# Minibinder side chains at a Clostridium methyltransferase surface

The binder covers a surface of a Clostridium methyltransferase formed by a helix near the N-terminus, the largely acidic loop after it, and a helical segment from much later in the chain. Charged side chains surround a patch of aromatic and aliphatic ones.

Target sequence: MNMNDKAARFDKMVRERKDDELGLFEKYDEILCKIRKKIIDSKAKTVIDIGCGTGNLCGQLSKTIEVIGIDKSKEMLEGAKEKYKNMKFVQGSFLDKAFMQNKADIVVTTFAFHALKEDQKKAAIKNMLGYLKRDGKIIIADYMFKNDLEKEKCKKNLLFLERRELWEAVNCKYYSKVEVLENYVRQLGLEVNSEYIVNFTWIVEIVKKS

Starting binder, 65 residues: MPPTPAQRRNRKRLRYLVTLYFFAPFFTGDPANYDKYEHYRRARDVAYAYGPTTVAEAERIARAQ

Here is the predicted structure of the unmutated complex.
């Protein structure tokens, strides 16, 4: 199976959502459109997409916007390069030192931040800030819980319904707690705004003011 | 018509496998597991349509489709 076929199958699975009992892919295209609109409305000229996967978010942006996609998976980047020939791609992660400093208007990441443990999330935020111009923004769209109380409610509900496997699917990753993330960003002296979208999906925006 | 206890156990196991491989490509960032998801999705559908009592039987019927 070539990389284009694998990427196409993944995109189909995400969009059809037939067996998505957690609703992780609900409104997926609408969420991407919302984030693209935020990028366009900000008049961003340079955007870094960390955890870009197959490039579905930024590959649809105007060719006048310089987009650099970063992903750990060589296979995902191969699929993205075939699909979006006008994007630039770098194999790497949230935790690599920034290969450019103070150059990006936006650093965006979608549905990838939950792979990072808490200390790694802090390091990742600092690295993302390093990419940004003054007054640039970080946009994080990901699966999160509002706080510990909401995480515990989710666990209790899924166990009550005898759907332990769904809880295991959630709990095998490190979903951010929105309130914890907000507190950390405010400790850095930065503005943060959080928006609940649907199910587990939140958008968190962090503004670099320096 | 309600399923037998053995049919219910098989359906539960196949739902688990479908859940495991539906979410695995997304969480790993590796779409290589999509074929496994399609495999177990078909077996699960067979389990509901024809009532096999083991995963292996459901898989055999699914391949014959």
């Amino acid at each position: 199976m070539n990389m284009n076929d694998k990427a196409a199958r993944f995109d189909k699975m995400v969009r059809e959502r037939k067996d998505d009992e957690l609703g992780l892919f609900e409104k997926y295209d609408e969420i991407l459109c919302k984030i693209r609109k935020k990028i366009i409305d900000s008049k961003a000229k340079t955007v870094i997409d960390i955890g870009c996967g197959t490039g579905n978010l930024c590959g649809q942006l105007s060719k006048t916007i310089e987009v650099i996609g970063i992903d750990k998976s060589k296979e995902m980047l191969e699929g993205a390069k075939e699909k979006y020939k006008n994007m630039k791609f770098v194999q790497g992660s949230f935790l690599d030192k920034a290969f450019m400093q103070n150059k990006a208007d936006i650093v965006v990441t979608t549905f990838a931040f939950h792979a990072l443990k808490e200390d790694q999330k802090k390091a990742a935020i600092k690295n993302m800030l390093g990419y940004l111009k003054r007054d640039g923004k970080i946009i994080i769209a990901d699966y999160m819980f509002k706080n510990d109380l909401e995480k515990e409610k989710c666990k209790k509900n899924l166990l009550f319904l005898e759907r332990r496997e769904l809880w295991e699917a959630v709990n095998c990753k490190y979903y951010s707690k929105v309130e914890v993330l907000e507190n950390y960003v405010r400790q850095l002296g930065l503005e943060v705004n959080s928006e609940y979208i649907v199910n587990f999906t939140w958008i968190v925006e962090i503004v670099k003011k320096s | 018509m309600p399923p037998t206890p053995a049919q219910r156990r098989n359906r539960k196991r196949l739902r688990y496998l479908v859940t495991l491989y539906f979410f695995a490509p997304f969480f790993t960032g590796d779409p290589a597991n999509y074929d496994k998801y399609e495999h177990y999705r078909r077996a699960r559908d067979v389990a509901y349509a024809y009532g096999p009592t083991t995963v292996a039987e459901a898989e055999r019927i699914a391949r014959a489709q």

Everything said here about binding, structures and outcomes alike, is computed rather than measured. Each variant is made from and compared with the incumbent, the best design up to that point.

## The aromatic face of helix 1 and the start of helix 2

F22Y/P31A is predicted to bind more tightly than the starting design and becomes the incumbent. On helix 1, the tyrosine keeps the phenylalanine's packing against target M13, D19, D20 and F25, while on helix 2 the alanine gives up the proline's contact with target K6. Binder R15 gains a salt bridge to target E21. A hydroxyl may suit the acidic loop, but neither change is tested alone.

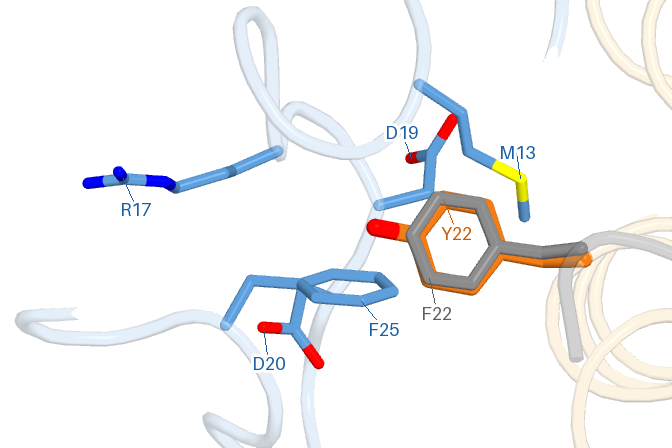
F22Y beside target M13, D19, D20 and F25, with the old side chain gray, the new one orange and target residues blue. Throughout, dashed lines are the polar contacts of just the one model drawn; the text counts only contacts that most of the models share.

With F26L/Y34F/D35P, predicted affinity is much lower. In the incumbent, F26 rests on target F10 and F25, Y34 lies against target R9 and M13, and D35 pairs with that same arginine. The variant cannot be placed reliably. Proline may disturb helix 2, though the lost ring or hydroxyl could also matter.

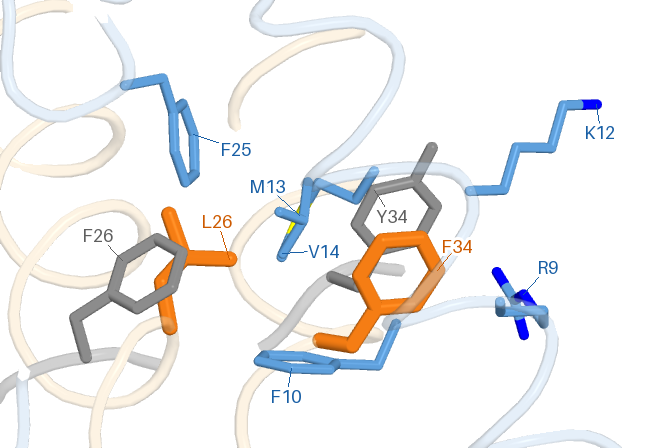
F26L and Y34F with target R9, F10, M13 and F25.

K12Q/F23V/Y34F is predicted to weaken binding. Glutamine loses the lysine's salt bridge to target E162. Valine reaches target L24 and F25, where the larger ring spans D20, L22, L24 and A169, and binder residue 34 moves from target R9 and M13 to F10. The whole binder shifts, so the cost cannot be assigned to one change.

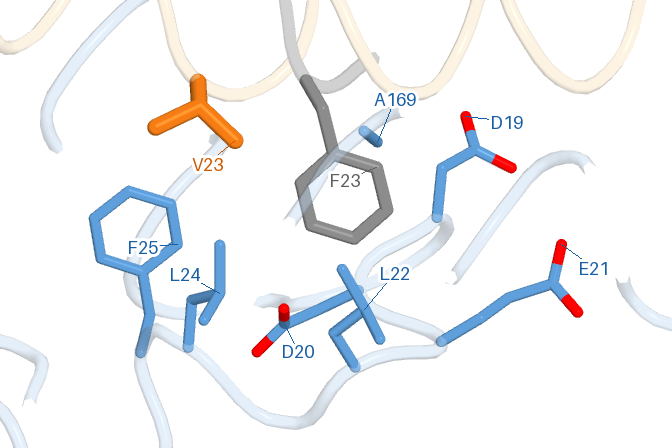
F23V among target D20, L22, L24, F25 and A169.

Predicted affinity decreases sharply for K12Y/Y22Q. The changes remove the charge that pairs with target E162 and the ring that covers target M13, D19, D20 and F25. No dependable binding mode emerges, and either loss could be responsible.

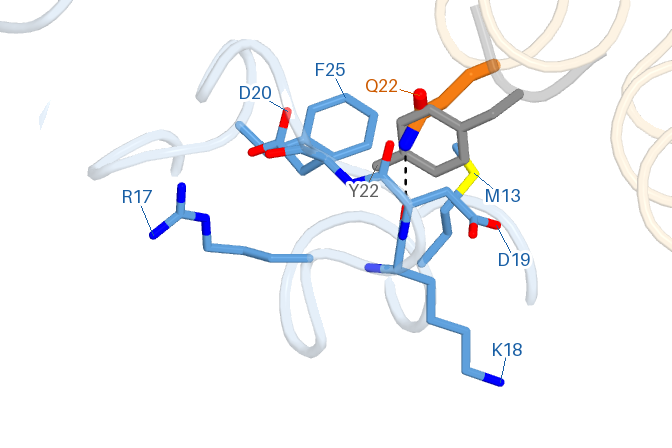
Y22Q near target M13, D19, D20 and F25.

F26Y leaves predicted affinity about the same and is not kept. This helix 1 ring exchanges target F10 and F25 for Y143, and binder R15 loses its salt bridge to target E21. The new contact seems only to offset the lost ones.

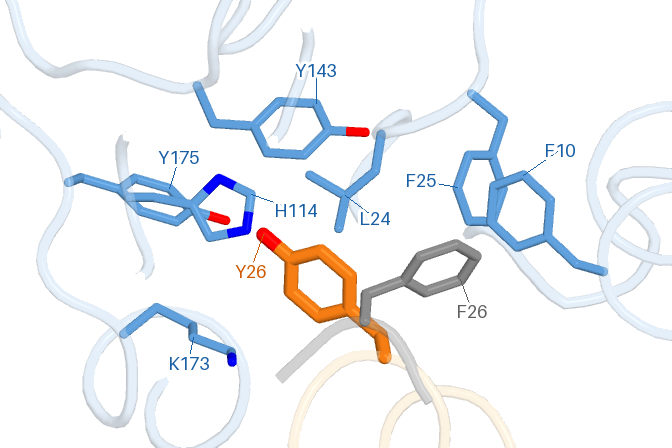
F26Y with target F10, F25 and Y143.

P25A is predicted to strengthen binding and joins the incumbent. The proline, late in helix 1, has no persistent contact in the preceding incumbent, whereas alanine sits against target M13. The backbone of binder G29 gains a hydrogen bond to target R9, although other contacts lapse, including binder D35's salt bridge to that arginine. Alanine restores a backbone NH and may let the helix end settle more favorably.

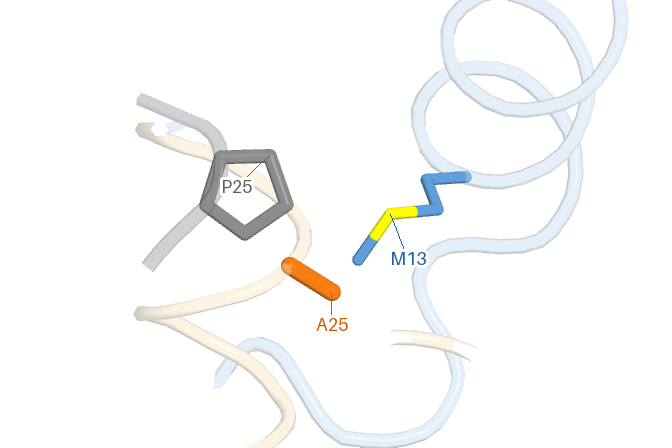
P25A next to target M13.

## Along the acidic loop and the N-terminal helix

V18N makes no appreciable difference to predicted affinity, so valine stays. The valine, on helix 1, leans on target D19, which asparagine only grazes. Close hydrophobic packing appears dispensable here.

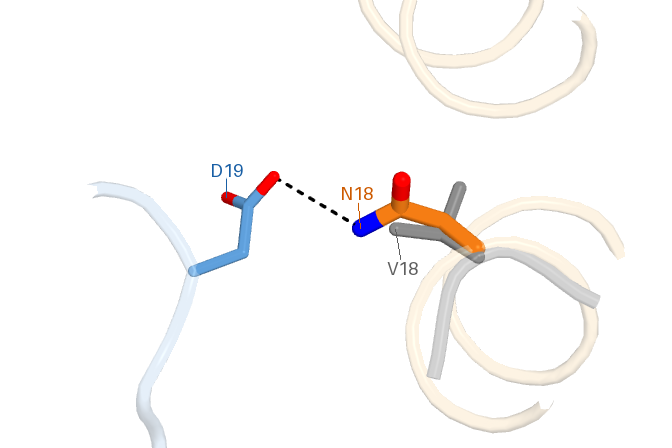
V18N next to target D19.

A31R is level with the incumbent by the score and is set aside. Alanine hardly reaches target R9. Arginine lies against it and forms a salt bridge with target D5, a gain that repulsion between the arginines may cancel.

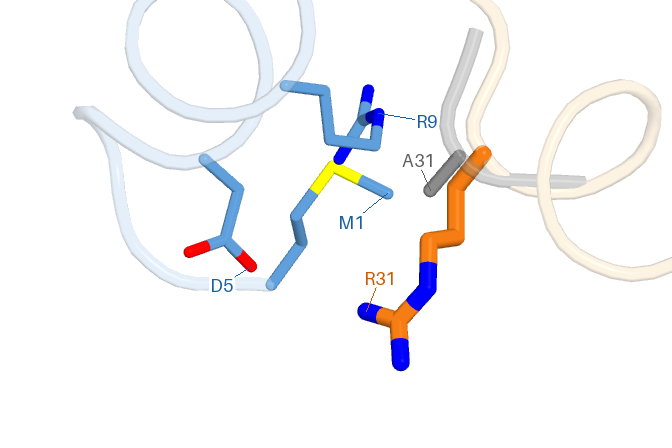
A31R with target M1, D5 and R9.

R15K/T19K/A31Y is predicted to bind far more weakly. In the incumbent, R15 pairs with target E21, A31 is peripheral, and T19 hydrogen-bonds to target R163 while fitting against target E165 and L166. A long lysine may not fit the threonine's niche, but the variant has no trustworthy placement to confirm this, and the changes are not separated.

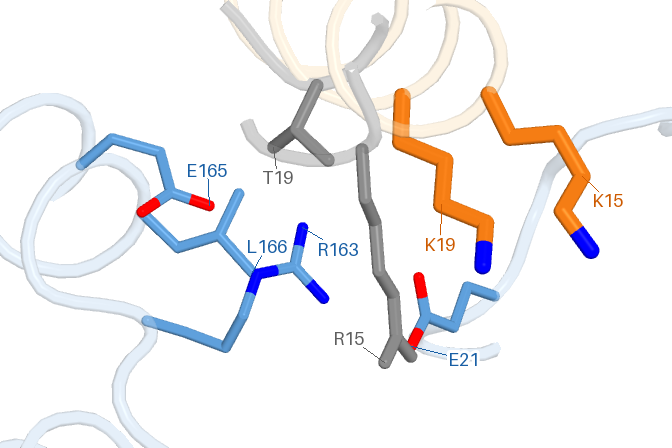
T19K and R15K near target E21, R163, E165 and L166.

For V18D, predicted affinity is far lower. Aspartate forms a salt bridge with target R17 in place of valine's packing on target D19. Binder Y22 also turns to target R17, leaving D19 and D20, and binder T19 loses its hydrogen bond to target R163. Since the similarly sized asparagine is tolerated, the likely problem is negative charge beside the acidic loop.

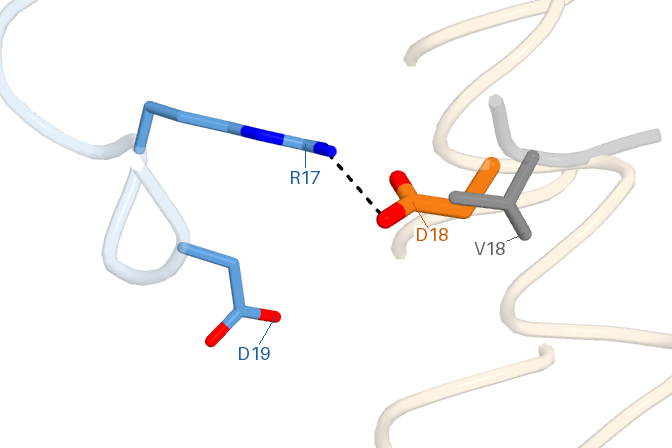
V18D with target R17 and D19.

## The hydrophobic patch and its polar edge

F23V/A25M/R44D is greatly inferior by the score. It shrinks the side chain covering target D20, L22, L24 and A169, enlarges the one facing target M13, and reverses the charge paired with target D19. Each is a plausible liability, and the modelled complex is too uncertain to distinguish them.

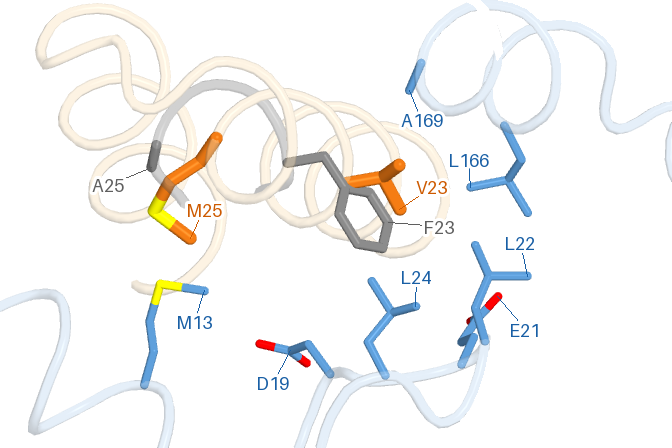
F23V and A25M near target M13, L22, L24 and A169.

F26Y, now made alongside binder A25, increases predicted affinity and is carried forward. Tyrosine retains the phenylalanine's contacts with target F10, M13 and F25, adds target L24 and Y143, and hydrogen-bonds to the latter. The background differs from the earlier, neutral test only by P25A, which suggests that alanine lets the hydroxyl reach a partner without pulling the ring off the patch.

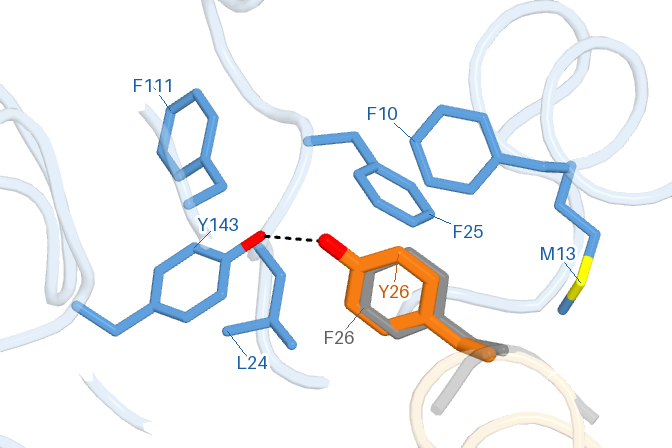
F26Y among target F10, M13, L24, F25 and Y143.

L20K/F23Y/V55I is predicted to bind more tightly and becomes the incumbent. Binder Y23 preserves the packing on target D20, L22, L24 and A169, adding hydrogen bonds to target D20 and the backbone of E21 and L22. Binder residue 20, previously out of contact, just brushes target E165, and residue 55 on helix 3 remains off the interface. The contacts point to the tyrosine, although no variant isolates it.

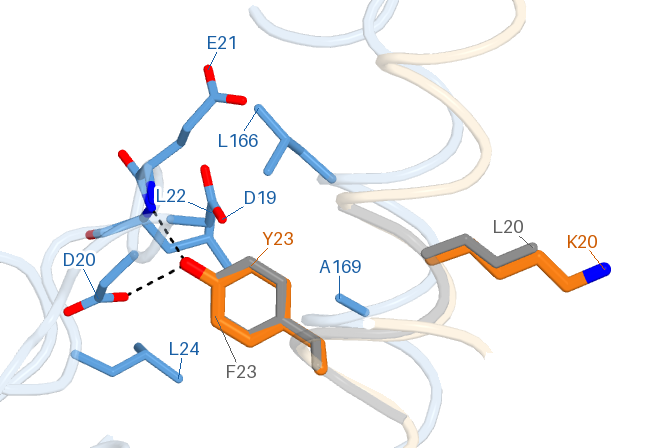
F23Y and L20K with target D20, E21, L22, L24 and A169.

## Helix 2, its preceding loop and the charged rim

R41Y/R44D is predicted to weaken binding severely. Tyrosine keeps the arginine's packing on target K18, but aspartate loses the salt bridge to target D19 and finds no lasting partner. Binder R15 and T19 also lose contact with target R163. Reversing the charge opposite the acidic loop is the likelier cause, though the tyrosine may contribute.

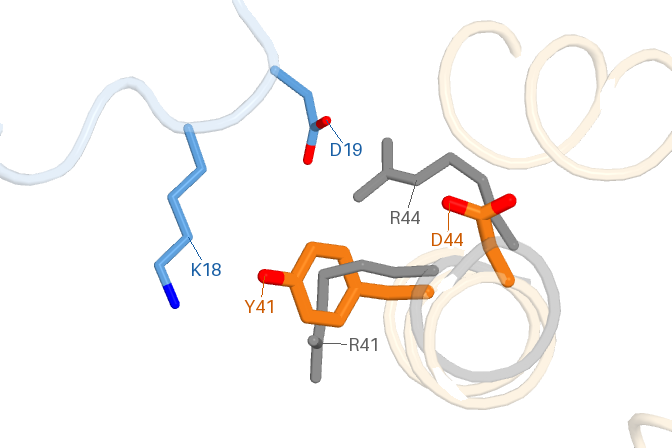
R41Y and R44D with target K18 and D19.

Predicted affinity is lower with D45W. The aspartate on helix 2 only skims target K18, and tryptophan makes no stable contact. The contacts do little to explain this result.

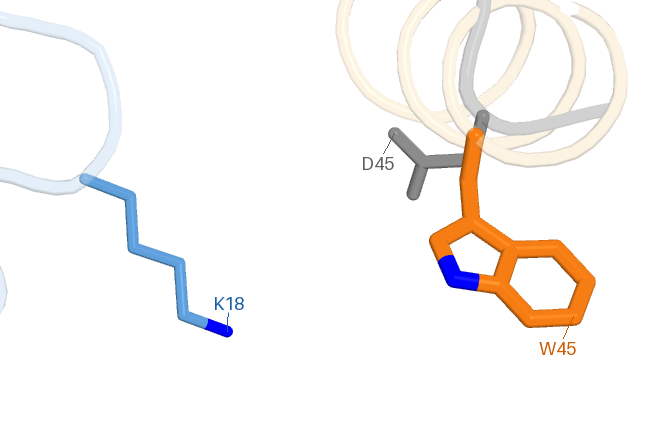
D45W near target K18.

A31E is predicted to bind about as well as the incumbent, which keeps alanine. Glutamate makes fuller contact with target R9 but approaches the negative target D5. As with arginine here, the mixed charges nearby seem to leave no net benefit.

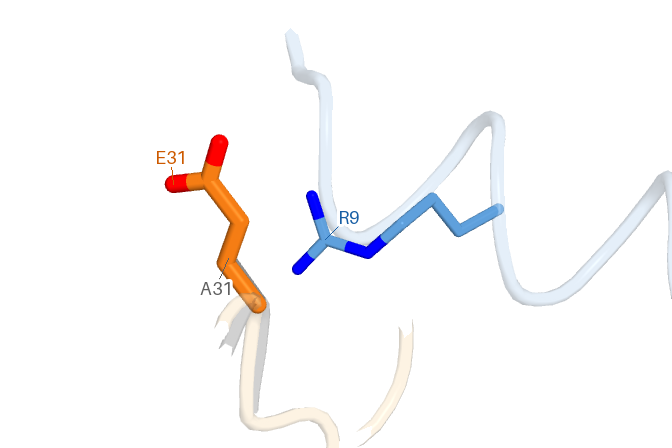
A31E next to target R9.

With R41E, predicted affinity is essentially unchanged, and arginine is retained. Glutamate turns a like-charge contact with target K18 into a salt bridge, but sits close to target D19. Binder D35 and E38 gain salt bridges to target R9, while binder A25 and G29 lose their contacts. These effects may balance.

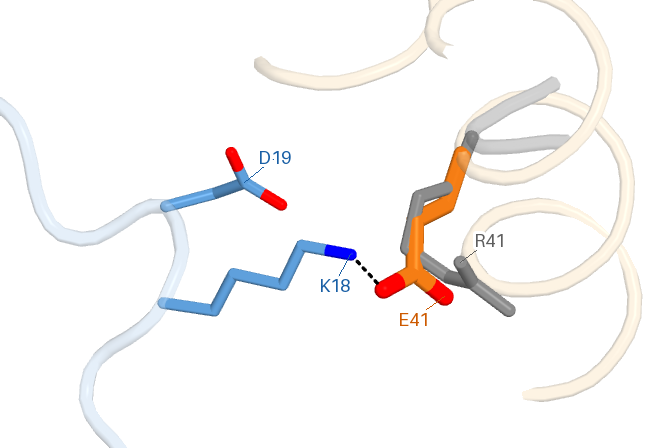
R41E with target K18 and D19.

G29K is neither superior nor inferior by the score and is not adopted. In the loop between helices 1 and 2, glycine's backbone hydrogen bond to target R9 gives way to lysine packing against target K6, F10 and M76, apparently an even trade.

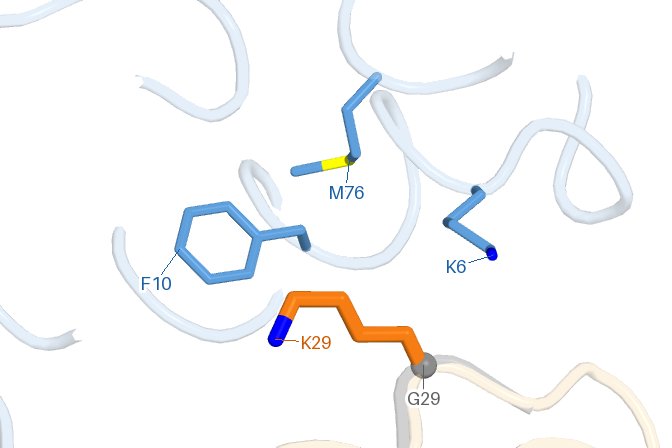
G29K among target K6, F10 and M76.

## The whole interface

The best design overall carries L20K/F22Y/F23Y/P25A/F26Y/P31A/V55I. Its predicted affinity is far higher than that of the starting design, and its interface is modelled with confidence.

Final binder: MPPTPAQRRNRKRLRYLVTKYYYAAYFTGDAANYDKYEHYRRARDVAYAYGPTTIAEAERIARAQ

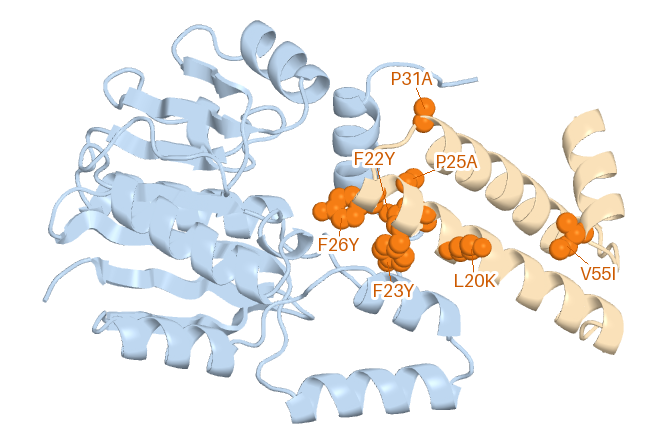
The final complex, with the target pale blue, the binder pale orange and side chains that differ from the start as orange spheres.

The predictions favor an aromatic face at binder positions 22, 23, 26 and 27, covering target F10, M13, L24 and F25. Tyrosine suits positions where the ring stays packed while its hydroxyl finds a partner: the target's acidic loop for 23, and target Y143 for 26. Alanine is preferred to proline at binder position 25.

Around this core, the favored designs keep binder K12 opposite target E162, binder T19 against target R163, binder Y34 on the N-terminal helix, and binder Y37 and R44 at target D19, though none of these is tested alone. Binder positions 29, 31 and 41 accept the charged replacements tried, without predicted gain.

The clearest things to avoid in the binder are aspartate at 18 and, less severely, tryptophan at 45. Variants that remove the ring at 22, 23 or 26, or put aspartate at 44, also have lower predicted affinity, always in company with other changes.